Reading a minibinder's interface with a diatom peptidylprolyl isomerase

The surface this binder covers takes in the target's loop-rich N-terminal stretch, several strands and the loops beside them, mixing hydrophobic side chains with charged ones. The target is a peptidylprolyl isomerase from Bacillariophyta, possibly just one domain of it, and the binder has 64 residues. Every structure and every change in binding described here is computed, not measured.

Target sequence: MQPNIANAGIDPSMLKNYQVQGDESGQATRLRQIENVQRPASDLTNMPFEELPSGVSYREYREGKGAAVIQPGSKVAAEVSIRCKSFSTQKEPGGLKYFSTAADTEFNEIAWTIGSGELPPGLEEAMMGMHRNSLRRIELPSTQVFAARNDNQLPQPTTKDGKRIFERLFKTEATLLFEVLVTRIK

Starting binder: QYFRYRQKLMEFYTKVTVFPLPNGRALLLAIDDDGDYYEDYGILRRDRGRLYFYRPDRAPILLR

In silico complex, binder last:
């Protein structure tokens, strides 16, 4: 579906109730943004997280709600950010961000089918059981990251800074931290 | 790779509309079939005969 100009089925009076002013950044959405979910500053070091047999691990920051649950074959949409843990700084203790749906996509979301091979299998393993509005931080170990790169399963950055970080991932260990906020499940 | 993600995302939205606002601004609204929506503000600009939706720090969206 392509965008339509000047309307298509929304009552114009609804726009009068919607606040338009003051947001020239282009970041406003009423749903949610991954950055708006509260995360304690110390949670990277102090909270237990679940380890899967494959070596993938995760923590859940928000359980989400609703009857729909991610399972093999689910069609999902999510906000995603990806950090390289090898490039940690004091300001960015989880690593520098090389990709985010906020910076790298038109609609602040990516969508795919679970099990399709479009994203790393270990990421999808750690997403099973998530509901709409669930937020998990998922750590993908270097071996799976290298495999995913070889299989074209890593989201590609569009920004110059993201590309520089992504190109350097593979000179050292490339442990990736994904944050995934599920927005839609079908 | 991004084009496949975008194509699949469009399968969730029943409607994607851009509403012109004063001074060349615009509201982009994408509506899910359950009434939830994505919204974004930007600037409509015609460049070399094509109409684009511009936002800071993001690639422009070609509208037509």
């Amino acid at each position: 579906m392509q965008p339509n100009i000047a309307n298509a089925g929304i009552d114009p009076s609804m726009l009068k109730n919607y606040q338009v002013q003051g947001d020239e950044s282009g970041q406003a959405t009423r749903l949610r943004q991954i950055e708006n979910v509260q995360r304690p500053a110390s949670d990277l070091t102090n909270m237990p997280f679940e380890e899967l047999p494959s070596g993938v691990s995760y923590r859940e920051y928000r359980e989400g709600k609703g009857a729909a649950v991610i399972q093999p074959g689910s069609k999902v949409a999510a906000e995603v950010s990806i950090r390289c843990k090898s490039f940690s700084t004091q300001k960015e203790p989880g690593g520098l961000k090389y990709f985010s749906t906020a910076a790298d996509t038109e609609f602040n979301e990516i969508a795919w089918t679970i099990g399709s091979g479009e994203l790393p299998p270990g990421l999808e393993e750690a997403m099973m059981g998530m509901h709409r509005n669930s937020l998990r931080r998922i750590e993908l170990p270097s071996t799976q990251v290298f495999a995913a790169r070889n299989d074209n399963q890593l989201p590609q950055p569009t920004t110059k800074d993201g590309k520089r970080i992504f190109e350097r991932l593979f000179k050292t260990e490339a442990t990736l931290l994904f944050e995934v906020l599920v927005t839609r499940i079908k | 790779q991004y084009f496949r993600y975008r194509q699949k995302l469009m399968e969730f939205y029943t409607k994607v509309t851009v509403f012109p606002l004063p001074n060349g601004r615009a509201l982009l609204l994408a509506i899910d079939d359950d009434g939830d929506y994505y919204e974004d503000y930007g600037i409509l600009r015609r460049d070399r005969g094509r109409l684009y939706f511009y936002r800071p720090d993001r690639a422009p969206i070609l509208l037509r």

Each variant makes a mutation in the incumbent, the best design so far, and is compared with it.

Q: If we swap in E39R, is the binder predicted to hold the target any differently?

A: Yes, it loses much of its predicted hold. Binder E39, in the third strand, rests against target A28, whereas the arginine variant has no reliable placement. Reversing the charge near target R30 may be unfavorable, though that is only an inference.

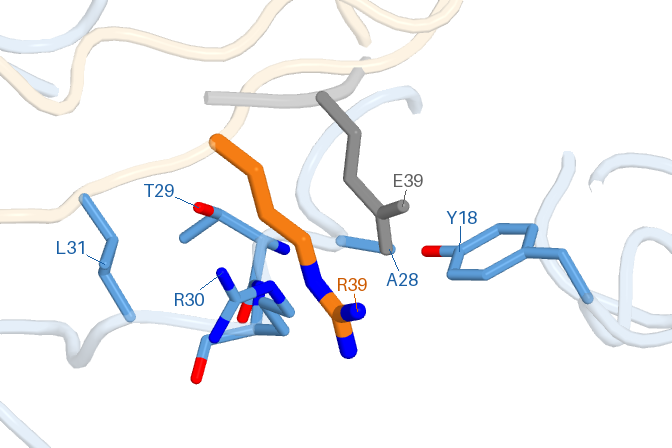
E39R laid onto the earlier design's pose near target Y18, A28 and R30, with the old side chain gray, the new one orange and target residues blue. Dashes in these pictures mark polar contacts in a single prediction; some don't hold up in repeat predictions, and the text doesn't count them.

Q: Could you tell me whether D40E is expected to lose or gain affinity relative to the incumbent?

A: It is expected to lose affinity. Binder D40, also in the third strand, lies against target G26, and with glutamate the binding arrangement becomes uncertain. The charge is unchanged, so the extra length is the likelier problem.

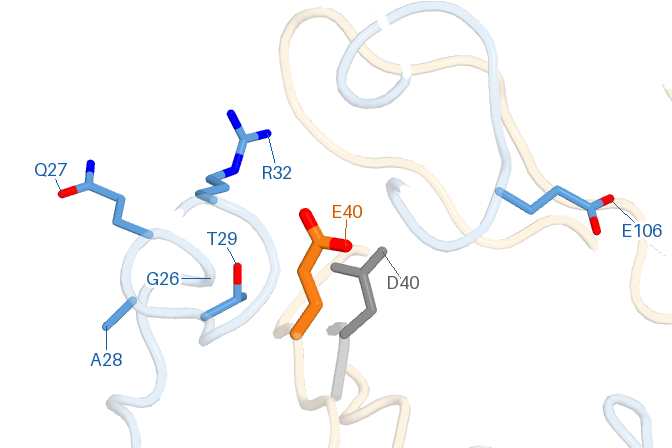
D40E with target G26, Q27, A28 and T29.

Q: Is the modelled interaction likely to be reinforced by L21F?

A: No, it is likely undermined. Binder L21, in the first strand, has no lasting contact with the target, and the phenylalanine variant cannot be placed with confidence. The contacts do not explain this loss.

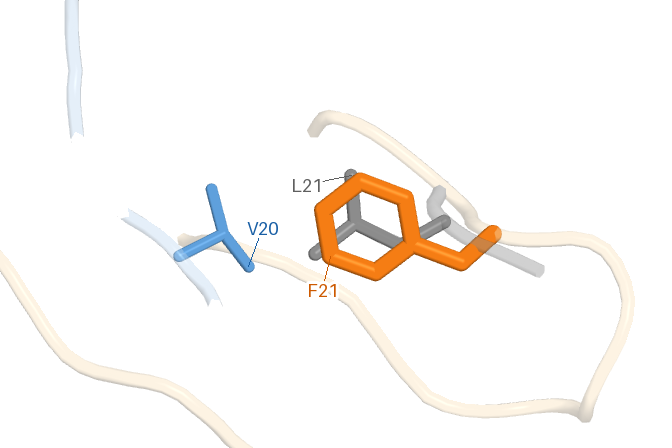
L21F laid onto the earlier design's pose, with target V20.

Q: Does Y5E reduce the binder's predicted affinity?

A: Yes, it reduces it. From the helix, binder Y5 nestles against target I110 and L119 and hydrogen-bonds to the backbone of target E118. The glutamate variant finds no dependable position. A short, charged side chain is presumably a poor substitute for a ring that covers hydrophobic residues while its hydroxyl can reach a backbone partner.

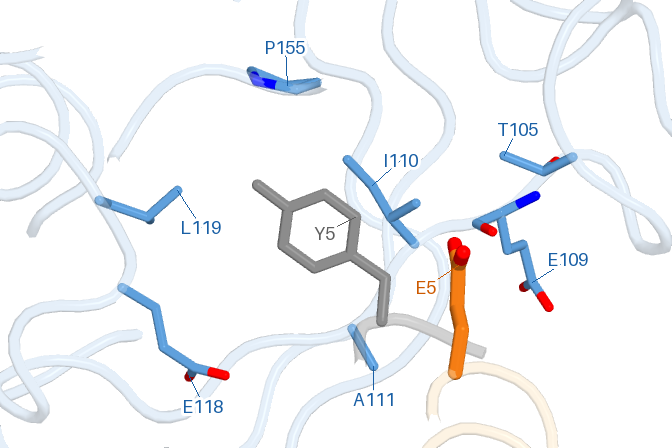
Y5E with target I110, E118 and L119.

Q: Hypothetically, would E11R make predicted binding worse or better?

A: Much worse. Binder E11, in the helix, only grazes target K75, and with arginine the modelled complex is unreliable. Putting a positive charge beside that lysine could cause repulsion, so even a slight contact may constrain which charge fits.

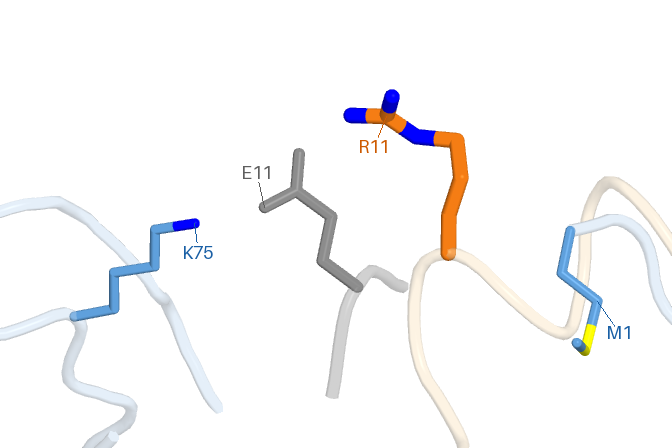
E11R laid onto the earlier design's pose, with target M1 and K75.

Q: Is V18I likely to gain or lose affinity in the prediction?

A: It is likely to lose affinity. Binder V18, in the first strand, forms backbone-to-backbone hydrogen bonds with target N4 and A6. Isoleucine has the same backbone groups, yet the variant has no well-defined placement. Perhaps its extra carbon crowds the close approach that such pairing needs.

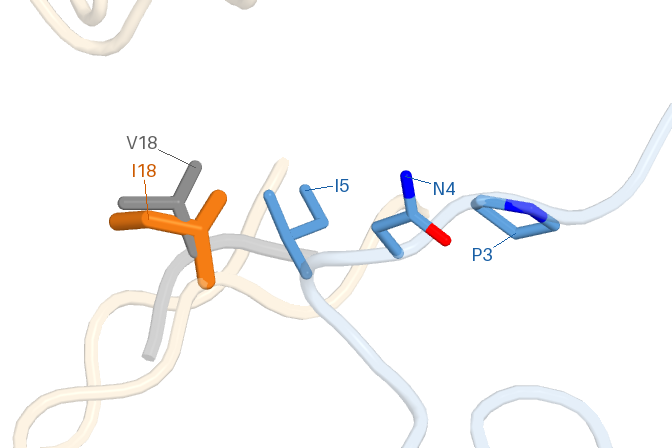
V18I with target P3, N4 and I5.

Q: With L51A swapped in, does the modelled hold on the target change?

A: Yes, it weakens greatly. Binder L51, in the fourth strand, makes hydrophobic contact with target I5, while the alanine variant leaves the docking in doubt. Alanine is probably too short to fill that space, and it may also leave a cavity within the binder.

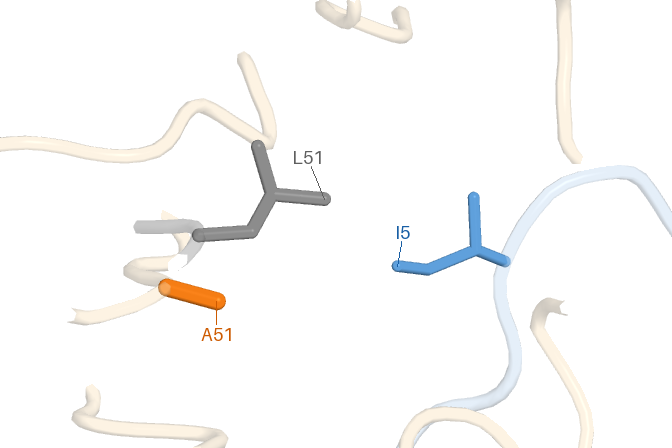
L51A laid onto the earlier design's pose, with target I5.

Q: Can you say whether L28H loses or gains predicted affinity against the incumbent?

A: It loses affinity. Binder L28, in the second strand, leans on target F107, as do binder L9, M10, V16 and Y38. No trustworthy arrangement emerges with histidine, whose polar ring plausibly sits badly in this largely hydrophobic cluster.

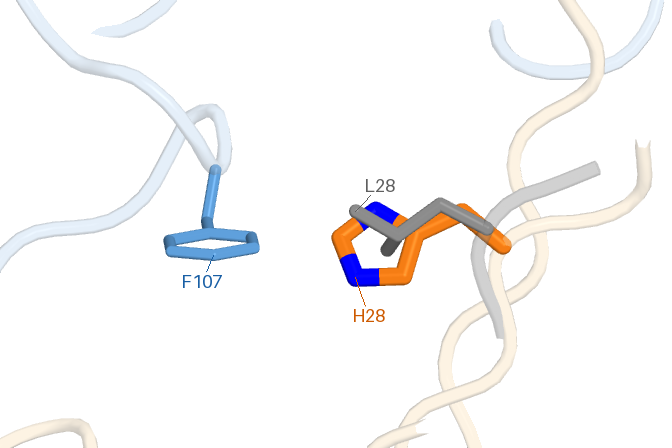
L28H with target F107.

Q: Is A59M expected to reinforce the interaction?

A: Yes, it is likely reinforced. Binder A59 sits in a loop without a consistent target contact, but methionine reaches target D104, T105, E106 and T158. Its long, flexible side chain seems able to settle along the carbon portions of these polar residues. Elsewhere, binder L29 gains contact with target Y18 and binder E39 with target Q21, while binder Y38 leaves target T29. A59M is carried forward in the new incumbent.

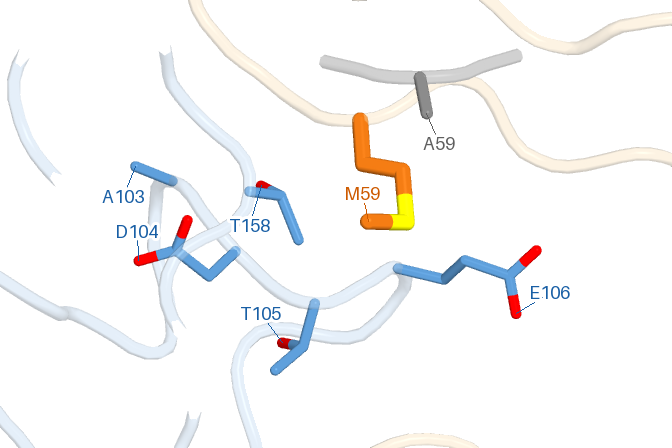
A59M with target D104, T105, E106 and T158.

Q: Does A30I lower the computed affinity?

A: No, it raises it. Binder A30, in the second strand, makes no regular contact with the target, whereas isoleucine meets target F107. The binder also shifts: its Y13 and V16 gain contact with that ring, and its E11 gains a backbone hydrogen bond to target K186. In exchange, binder Y38 leaves target F107, and hydrogen bonds from binder Y13 to target R184 and from binder E39 to target Y18 disappear.

Isoleucine suits strands and offers more hydrophobic surface than alanine, so better enclosure of target F107 is a reasonable explanation, though the shift may contribute. The incumbent becomes A59M/A30I.

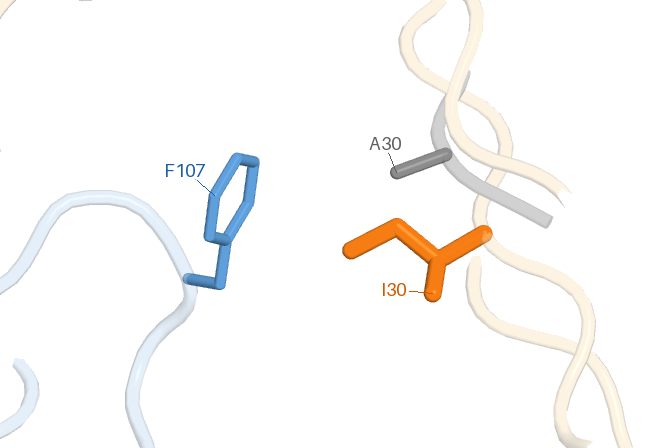
A30I with target F107.

Q: Suppose we make K15S: would modelled binding be worse or better?

A: Better. Binder K15, in the first strand, has no stable target contact, and serine merely brushes target M1. The gains lie elsewhere: binder M10 meets target M1, binder V16 meets target P3, and binder Q1 hydrogen-bonds to the backbone of target Q156. Removing a long, positive side chain may let the target's N-terminus settle closer. K15S joins the incumbent.

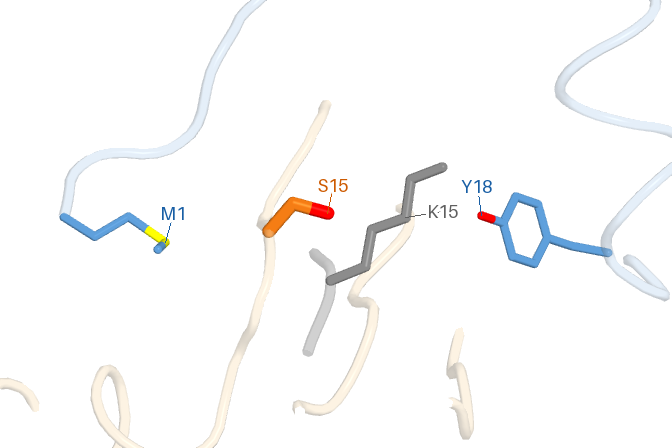
K15S with target M1 and Y18.

Q: Would you assess Y38L as gaining or losing predicted affinity?

A: It is likely to lose a great deal. In the incumbent, binder Y38 on the third strand now lies against target L31 and R32. The leucine variant has no convincing placement. A broad aromatic ring can cover both a leucine and an arginine, and the smaller replacement probably cannot.

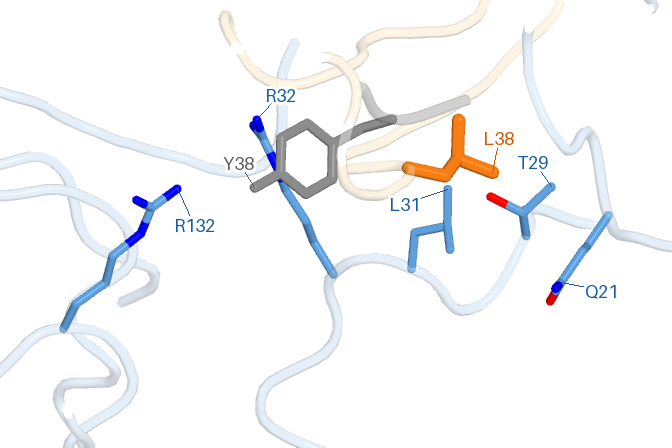
Y38L laid onto the earlier design's pose, with target L31, R32 and R132.

Q: If we swap in K8P, is the hold on the target expected to differ?

A: Yes, the predicted hold is far weaker. Binder K8 stretches from the helix across target A111 and W112, and proline keeps only the A111 contact. Binder Q1 also loses its hydrogen bonds to the backbone of target N152, L154 and Q156. New contacts from binder L21 to target L15 and binder Y38 to target R132 do not compensate. Proline lacks lysine's reach and a backbone NH, so it may both uncover the tryptophan and distort the helix.

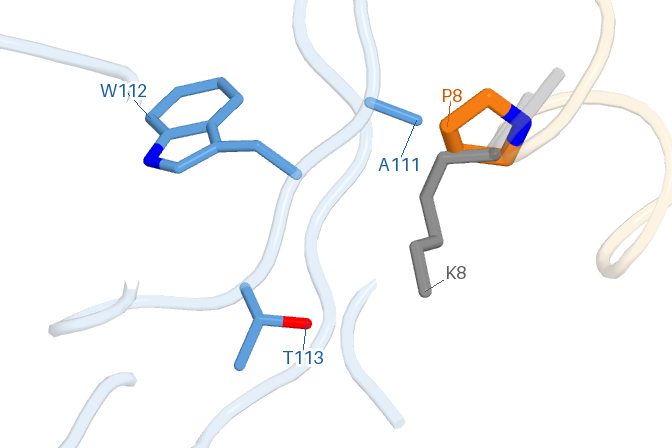
K8P with target A111, W112 and T113.

Q: Could you tell me how D40L compares with the incumbent in computed affinity?

A: It loses affinity. Binder D40 now rests on target A28, while leucine only skims target E35. Binder L62 gains a backbone hydrogen bond to target E106, but binder V16, P20 and L27 lose contact with target F107, A6 and V20, respectively. Together with D40E, this suggests that the position dislikes side chains larger than aspartate, charged or not.

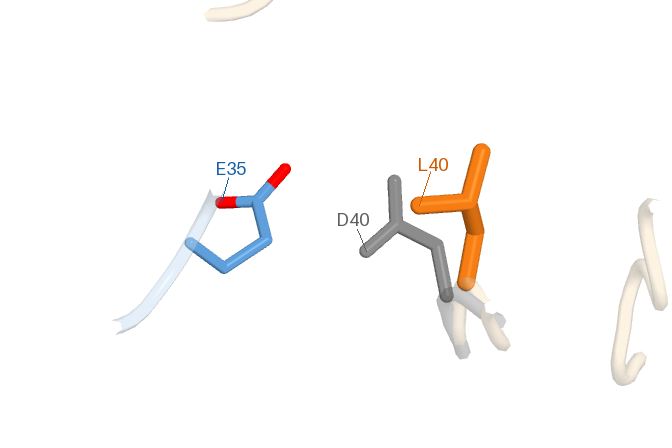
D40L with the old binder laid onto the new pose, showing target E35.

Q: Is L9F likely to reinforce the predicted interaction?

A: No, it is likely to undermine it severely. Binder L9, in the helix, fits among target F107, E109 and A111, and with phenylalanine the binder's position cannot be trusted. The site seems already filled, leaving little room for a rigid ring.

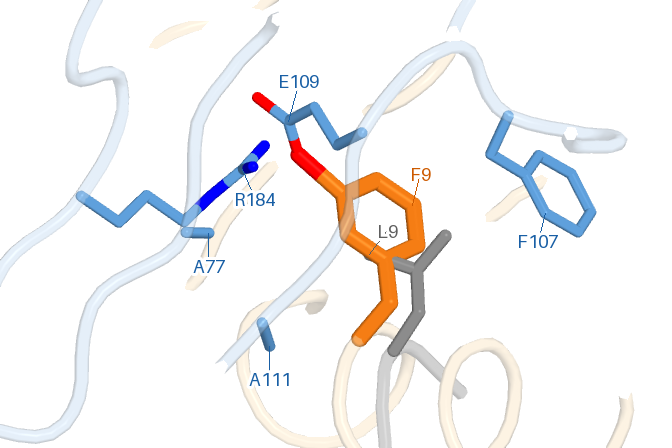
L9F with target F107, E109 and A111.

The best design overall is A59M/A30I/K15S, predicted to bind far better than the start and modelled with a confident interface.

Final binder: QYFRYRQKLMEFYTSVTVFPLPNGRALLLIIDDDGDYYEDYGILRRDRGRLYFYRPDRMPILLR

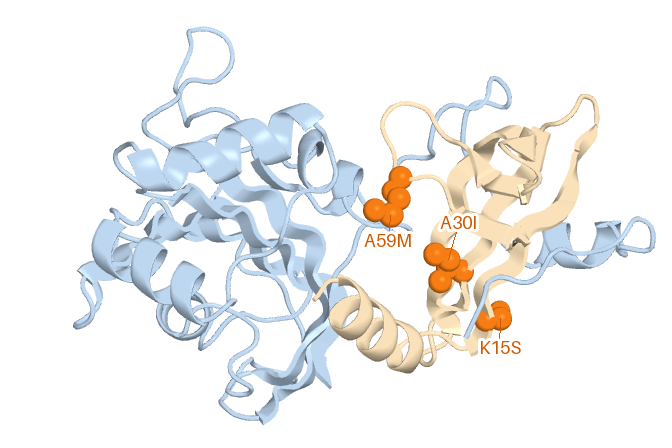
The final complex, with the target pale blue, the binder pale orange and the side chains that differ from the start as orange spheres.

The predictions favor hydrophobic cover around target F107, with binder L9 and I30 in contact and leucine retained at binder position 28. They favor aromatic rings at binder positions 5 and 38, a long side chain at 8 reaching target W112, and methionine at 59 along target D104 to E106. Near the target's N-terminus, they prefer serine at binder position 15, valine at 18 for backbone pairing, and leucine at 51. Binder F12 also makes broad contact, and binder D32, D33, D34 and D36 face the basic patch of target R132, R184 and K186, although no variant tests these positions.

The predictions argue against arginine at binder positions 11 and 39, proline at 8, glutamate at 5 and histidine at 28. They also discourage shrinking binder positions 38 and 51 or enlarging 9, 18, 21 and 40. The added bulk they reward replaces alanines from which a longer side chain can reach the target.